# Mutations in a minibinder against the KRR1 small subunit processome component-like protein

The target was the KRR1 small subunit processome component-like protein from Maleae.

Target sequence: MLLKVKNTFTKSTSNHFKNISKHASNLQENNLAIKLLNARQYEIIKIGYEDDGLIAKFGIDERECDERKELLLGPDDIYIKPLEELTGCFVIVNWNTDTVIATGLFEGLKLVRMIVEECIVCKIPAVDIINKIRTRGAGALLW

Starting minibinder: LSYEVLKILALAPVALRTGDESLFDYLGRAAAALPDPEDARTMTETVATYREVSRELQRERRRQ

Here is the predicted structure of the unmutated complex.
Amino acid sequence: MLLKVKNTFTKSTSNHFKNISKHASNLQENNLAIKLLNARQYEIIKIGYEDDGLIAKFGIDERECDERKELLLGPDDIYIKPLEELTGCFVIVNWNTDTVIATGLFEGLKLVRMIVEECIVCKIPAVDIINKIRTRGAGALLW
Amino acid sequence: LSYEVLKILALAPVALRTGDESLFDYLGRAAAALPDPEDARTMTETVATYREVSRELQRERRRQ
């Protein structure tokens, strides 16, 4: 019994790694994608009141969590692509776990965390934070 | 490669490393929603492969 289970797991794991490797080979024609996958880190930002997320950590009423998540996402999630463009990260908001999951380079991940925290804690639409960062850079050029 | 395909490919290893089933659920839905049918098929298979590997690794860890 135990030997059969161990052998099945080893064979199944080997087959899955072969499939993953095959998909990685198919992506070699897109060197940018492969480089992004190899260089990326990830962040998980807990927003909600459970597991000491931002709502709980900053003493925010748990009833406001959905409203503040909506400020992050915008109508029909339209703030996500501007956030990804600005930071160079891929970002999702997981409503089931009240988390933000991001992957990218370290400096981009710092920006994601800063924007998410300011949005959730200070109740500021993410688009306004994103635009402030873009304008500050544009203002520097005018200087 | 389309932007949405790249997003799935970037996040699938995160789901694998974390064992996050809700992230796999998201990636599966994102793959199925891809407008190019070939991309939808291949990315659905890719997400399913990552998910099975993740589950096998979690089973191995629990036995050790």

Nothing was measured experimentally; all structures and binding effects were computational predictions.

## p.Leu57Phe

With p.Leu57Phe, the modelled complex seemed just as tightly bound. Leu57, in the binder's third helix, had only grazed target Phe9, and the larger aromatic ring found no steady partner as the pose shifted. The starting design remained the incumbent.

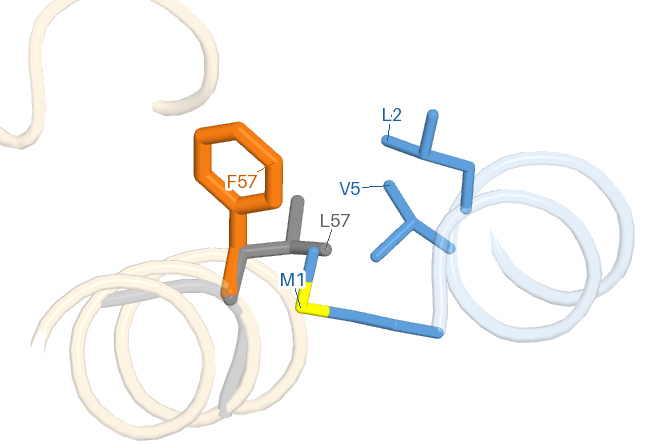
The p.Leu57Phe site near target Met1, Leu2 and Val5, with the old side chain gray, the new one orange and target residues blue. Each close-up shows one of several predicted models, with close polar atoms joined by dashes; a bond that most other predictions lack is treated as absent in the text.

## p.Glu60Leu

With p.Glu60Leu in place, predicted binding was weaker than for the incumbent. Glu60, further along the third helix, had no steady contact, whereas leucine packed against target Val5. The binder moved, and its Leu11 replaced Leu23 against target Ile92. The new hydrophobic contact apparently did not offset the rearrangement or the lost charge.

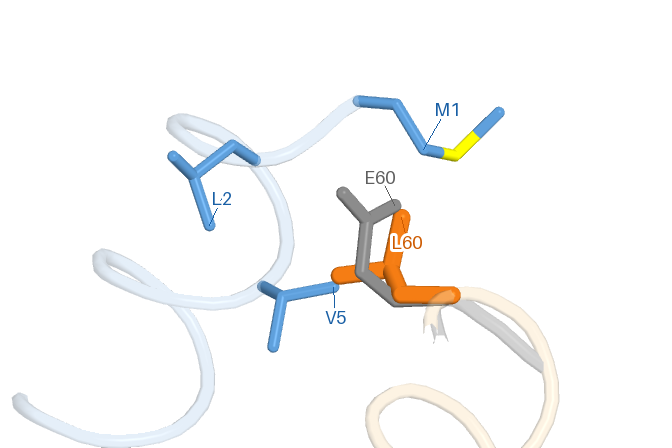
The p.Glu60Leu site with target Met1, Leu2 and Val5.

## p.Tyr3Leu

In the model, p.Tyr3Leu left the binder far worse at binding the target. Tyr3, in the first helix, had rested against target Lys81, Glu84 and Phe90 and hydrogen-bonded to Glu84. Leucine merely brushed Phe90 in an altered pose, suggesting that the ring's reach and its hydroxyl mattered.

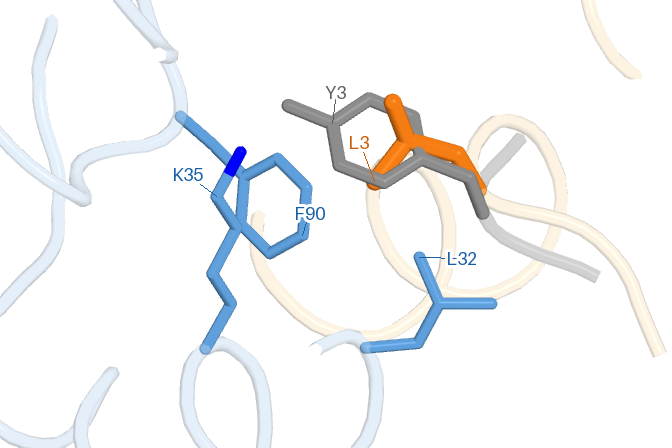
The p.Tyr3Leu site with target Leu32, Lys35 and Phe90.

## p.Asp20Glu

Carrying p.Asp20Glu, the binder was expected to bind about the same. The longer acid gave up this loop residue's faint contact with target Asn94 and Ile101. Binder Tyr3 and Leu6 moved against target Lys35 and Leu36, respectively, without net benefit, and the incumbent stayed.

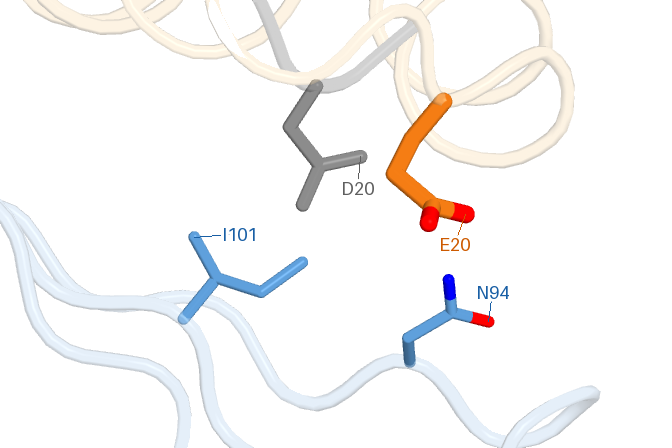
The p.Asp20Glu site beside target Asn94 and Ile101.

## p.Glu56Trp

With p.Glu56Trp, the predicted complex seemed more loosely bound. Glu56, in the third helix, had lain against target Phe9, while tryptophan met His16 and Ile20 instead. The bulky indole may have been accommodated only by moving the binder into a less favorable position.

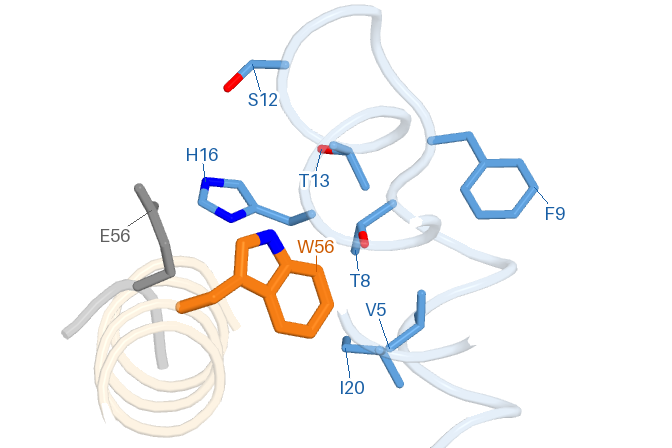
The p.Glu56Trp site with target residues including Phe9, His16 and Ile20.

## p.Tyr50Asp

With p.Tyr50Asp in place, computed binding about matched that of the incumbent, which was retained. Third-helix Tyr50 had leaned on target Ile20; aspartate instead hydrogen-bonded to Ser12 and His16. Binder Leu1 reached target Glu29, but binder Glu4 lost its salt bridge to Lys81 and Leu23 left Ile92. The gains and losses perhaps cancelled.

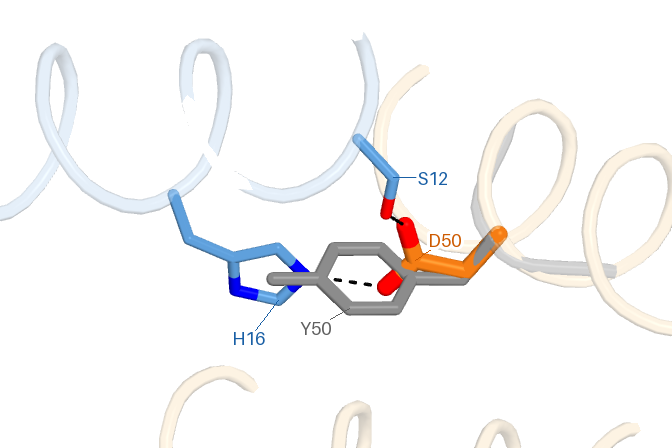
The p.Tyr50Asp site with target Ser12 and His16.

## p.Glu60Arg

The model suggested that p.Glu60Arg made the binder worse at binding. Neither side chain held a steady target contact, so local interactions did not explain the result. As with leucine here, the pose changed and binder Leu23 left target Ile92, hinting that the acid helped indirectly.

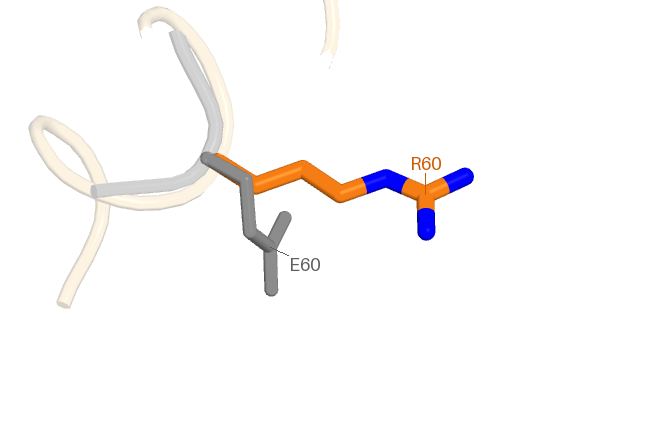
The p.Glu60Arg site, with no target residue near enough to be drawn.

## p.Leu11Tyr + p.Glu60Met + p.Arg63Tyr

With p.Leu11Tyr + p.Glu60Met + p.Arg63Tyr, the binder plausibly bound less well, according to the prediction. First-helix Leu11 had touched only target Thr103. Tyrosine spread over Phe90, Ile92, Ile101 and Thr103 and hydrogen-bonded to the backbone of these target strands. In the third helix, Met60 skimmed target Val5, and position 63 remained unengaged.

Binder Lys7 gained target Ile92, but the Glu4 salt bridge and Leu23 packing disappeared. This variant alone could not assign the decline to any one mutation.

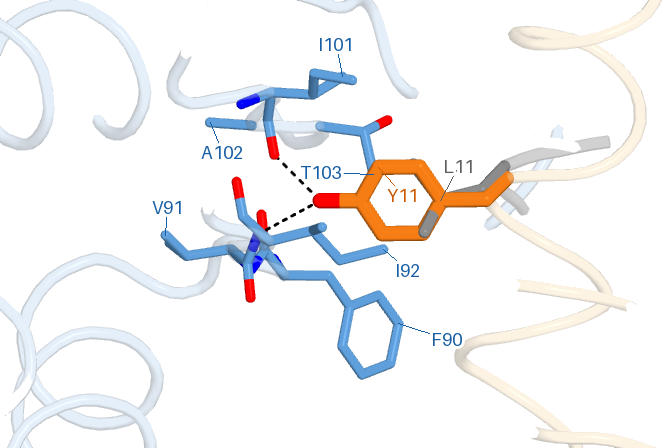
The p.Leu11Tyr site in the combined variant, with target Phe90, Ile92, Ile101 and Thr103.

## p.Lys7Tyr

With p.Lys7Tyr, the modelled complex seemed far more loosely bound. First-helix Lys7 had formed a salt bridge with target Glu84, lain along Phe90 and hydrogen-bonded to the Val91 backbone. The variant could not be placed reliably, probably because a neutral, rigid ring could not replace a flexible chain with a charged tip.

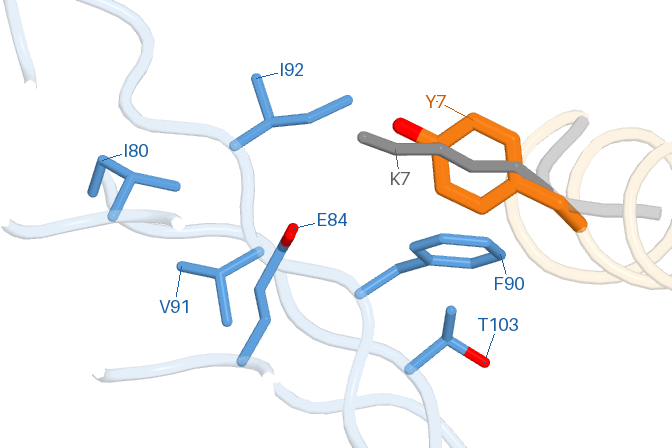
The p.Lys7Tyr site with target Glu84, Phe90 and Val91.

## p.Leu6Phe

With p.Leu6Phe in place, predicted binding was much weaker than for the incumbent. Leu6, in the first helix, had lightly touched target Ala33 and Phe90, and phenylalanine packed against Phe90. That contact did not account for the decline, though the ring may have been too bulky for the space.

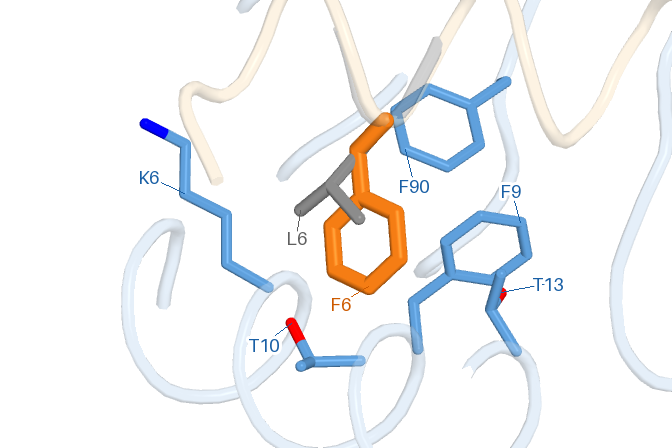
The p.Leu6Phe site with target residues including Phe9, Thr13 and Phe90.

## p.Leu11Tyr

In the model, p.Leu11Tyr alone left the binder no better or worse at binding, and it was not kept. Tyrosine again formed broad packing and backbone hydrogen bonds on the target strands, perhaps offset by the same losses at binder Glu4 and Leu23. The earlier combination's decline therefore seemed to require the mutations at position 60, 63 or both.

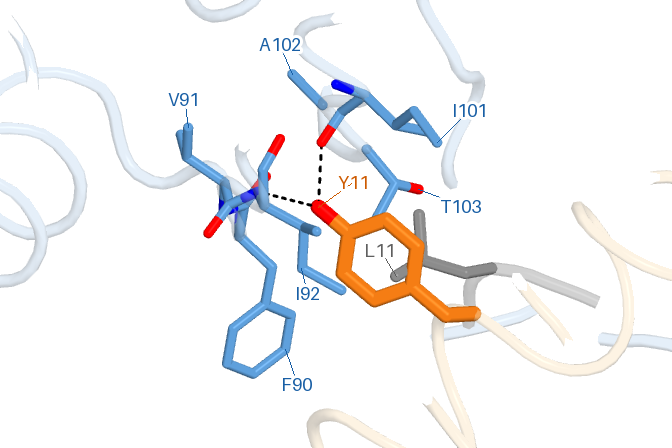
The p.Leu11Tyr site with target Phe90, Val91, Ile92 and Ile101 to Thr103.

## p.Arg63Glu

Bearing p.Arg63Glu, the binder was expected to bind much as before. Arginine, near the end of the third helix, had no steady partner, and glutamate only grazed target Met1. Binder Leu9, Leu16 and Tyr50 gained packing on target Ile20, Phe9 and His16, respectively, yet the incumbent was not displaced.

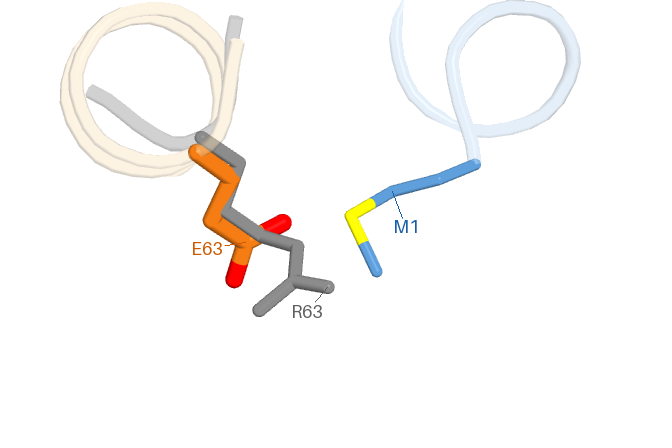
The p.Arg63Glu site beside target Met1.

## p.Ala10Val + p.Glu52Lys + p.Val53Arg

With p.Ala10Val + p.Glu52Lys + p.Val53Arg, the predicted complex seemed much more loosely bound. First-helix Ala10 had sat against target Phe90, and valine also reached Leu36 and Ala39. In the third helix, position 52 stayed unengaged, while Arg53 lost valine's packing on target His16.

Binder Arg17 gained a hydrogen bond to the target Arg40 backbone. Crowding, lost packing or added positive charge could each have caused the decline.

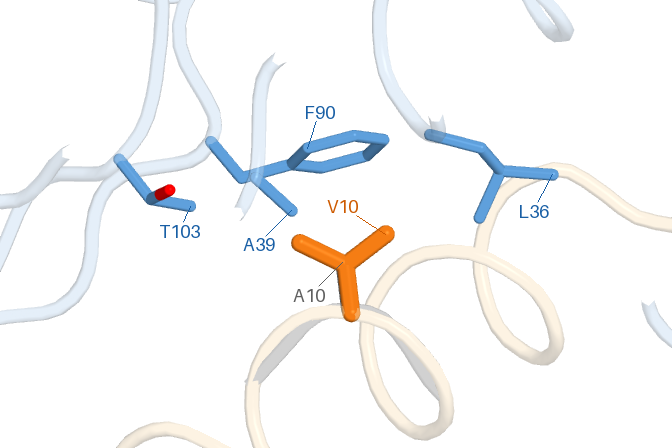
The p.Ala10Val site with target Leu36, Ala39, Phe90 and Thr103.

## p.Leu1Met + p.Leu11Met + p.Thr46Asp

With p.Leu1Met + p.Leu11Met + p.Thr46Asp in place, predicted binding was stronger, and this variant became the incumbent. The binder's N-terminal residue moved from target Leu27 to Ile20 and His23. Met11 extended beyond target Thr103 to cover Phe90 through Ile92, Ile101 and Ala102. Third-helix Asp46 hydrogen-bonded to target Asn19, whereas threonine had only brushed His23.

In the shifted pose, binder Lys7, Tyr50 and Val53 gained target Ile92, His16 and Phe9, respectively. Flexible methionine may have suited the largely hydrophobic strands without dislodging binder Leu23 as tyrosine had, but no mutation could be credited separately.

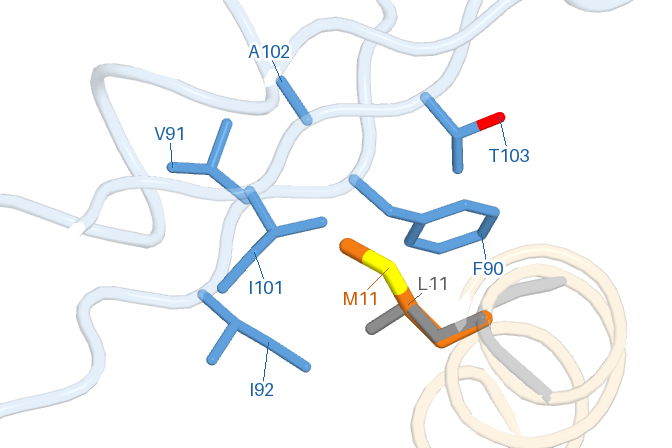
The p.Leu11Met site with target Phe90 to Ile92 and Ile101 to Thr103.

## p.Tyr3Ile

In the model, p.Tyr3Ile made the new incumbent far worse at binding. Isoleucine retained target Phe90 but lost Lys81 and Glu84, including the hydrogen bond. Binder Met1, Leu23 and Val53 also shed contacts as the pose moved. Like leucine, a shorter aliphatic group seemed unable to replace the phenol.

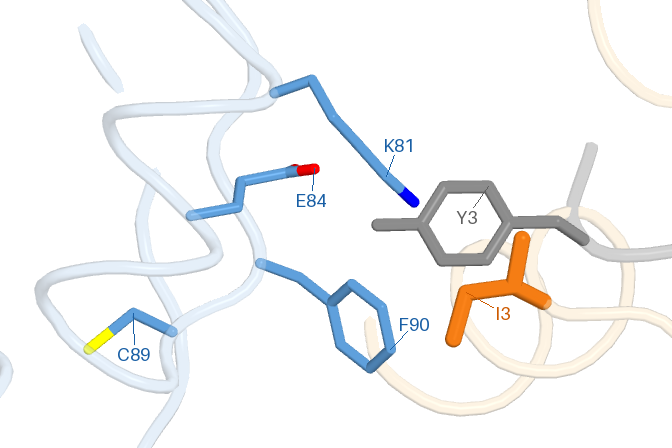
The p.Tyr3Ile site with target Lys81, Glu84 and Phe90.

## p.Leu6Ala

With p.Leu6Ala, the binder was predicted to bind better, and the mutation was carried forward. Leucine had scarcely touched target Phe90, whereas alanine nestled against Leu32. Binder Arg17 gained a hydrogen bond to the target Arg40 backbone, although binder Tyr50 lost its packing on His16. Taken with the phenylalanine variant, this suggested that a small side chain fitted best here.

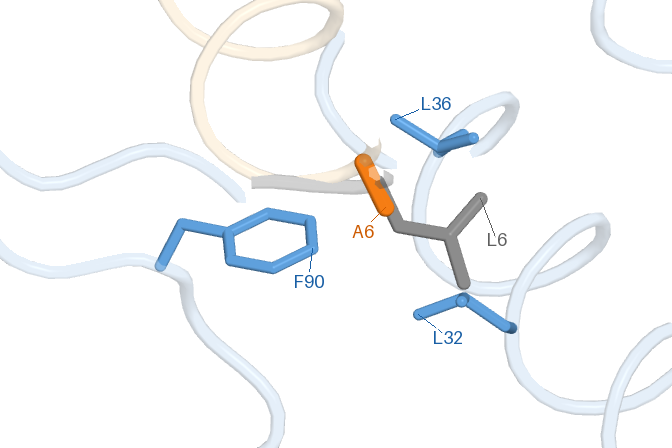
The p.Leu6Ala site with target Leu32, Leu36 and Phe90.

## p.Leu16Phe

With p.Leu16Phe, the modelled complex seemed as tightly bound as the incumbent, which was kept. Both side chains packed from the first helix against target Phe9, so an aromatic partner apparently offered nothing beyond leucine's hydrophobic contact.

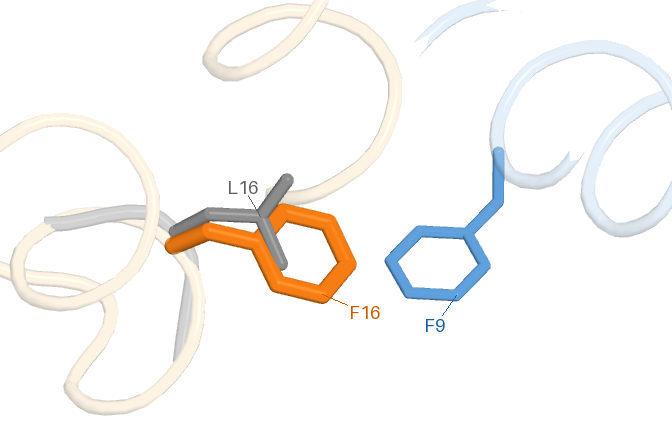
The p.Leu16Phe site beside target Phe9.

## p.Ala10Arg + p.Arg17Gln + p.Tyr26Leu

With p.Ala10Arg + p.Arg17Gln + p.Tyr26Leu in place, computed binding was far weaker than for the incumbent. Arg10 still touched target Phe90. First-helix Gln17 exchanged arginine's hold on target Tyr42 and the Arg40 backbone for Leu37 and Asn38. In the second helix, Leu26 met target Asn94 instead of Ile92.

The shifted binder also lost contacts from its Met1 and Tyr3. Added bulk at position 10 or either lost anchor could have contributed.

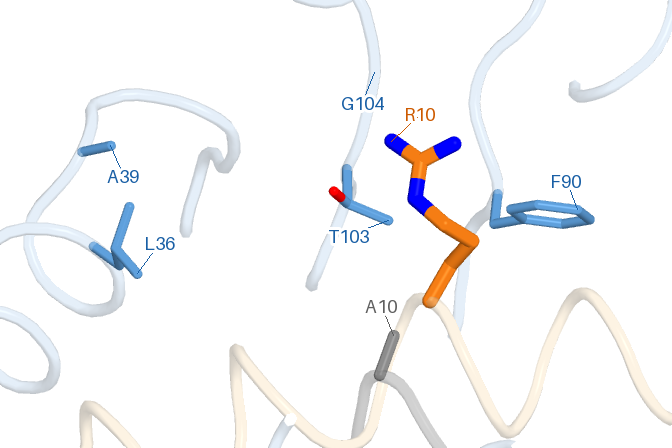
The p.Ala10Arg site with target Leu36, Ala39, Phe90 and Thr103.

## The final design and the target's preferences

The best design carried p.Leu1Met + p.Leu6Ala + p.Leu11Met + p.Thr46Asp. It was predicted to bind far better than the start, with a confidently modelled interface.

Final sequence: MSYEVAKILAMAPVALRTGDESLFDYLGRAAAALPDPEDARTMTEDVATYREVSRELQRERRRQ

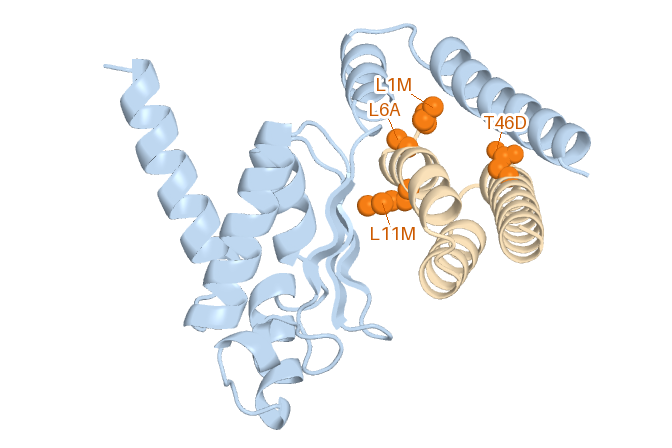
The final complex, with the target pale blue, the binder pale orange and the mutated side chains as orange spheres.

The predictions favored a first helix anchored around target Glu84 and Phe90. Binder Tyr3 supplied a ring and a hydrogen-bonding hydroxyl, Lys7 a long cationic side chain, and Ala6 a small, close-fitting one. Met11 covered the target strands, although it was introduced only in combination and Asp46, which came with it, kept no steady final contact.

Binder Leu23 and Tyr26 provided hydrophobic cover for target Ile92, while Val14, Arg17 and Thr18 lay against Tyr42. Binder Leu16, Val53, Glu56 and Leu57 lined the target helix bearing Val5 and Phe9. Positions 16, 20, 50, 57 and 63 tolerated the single mutations tried.

The models disfavored aliphatic replacements for binder Tyr3, tyrosine at position 7, large rings at 6 or 56, and loss of the acid at 60. Enlarging Ala10 was suspect, though never tested alone. Extra contacts did not by themselves improve predicted binding, particularly when established ones were lost in exchange.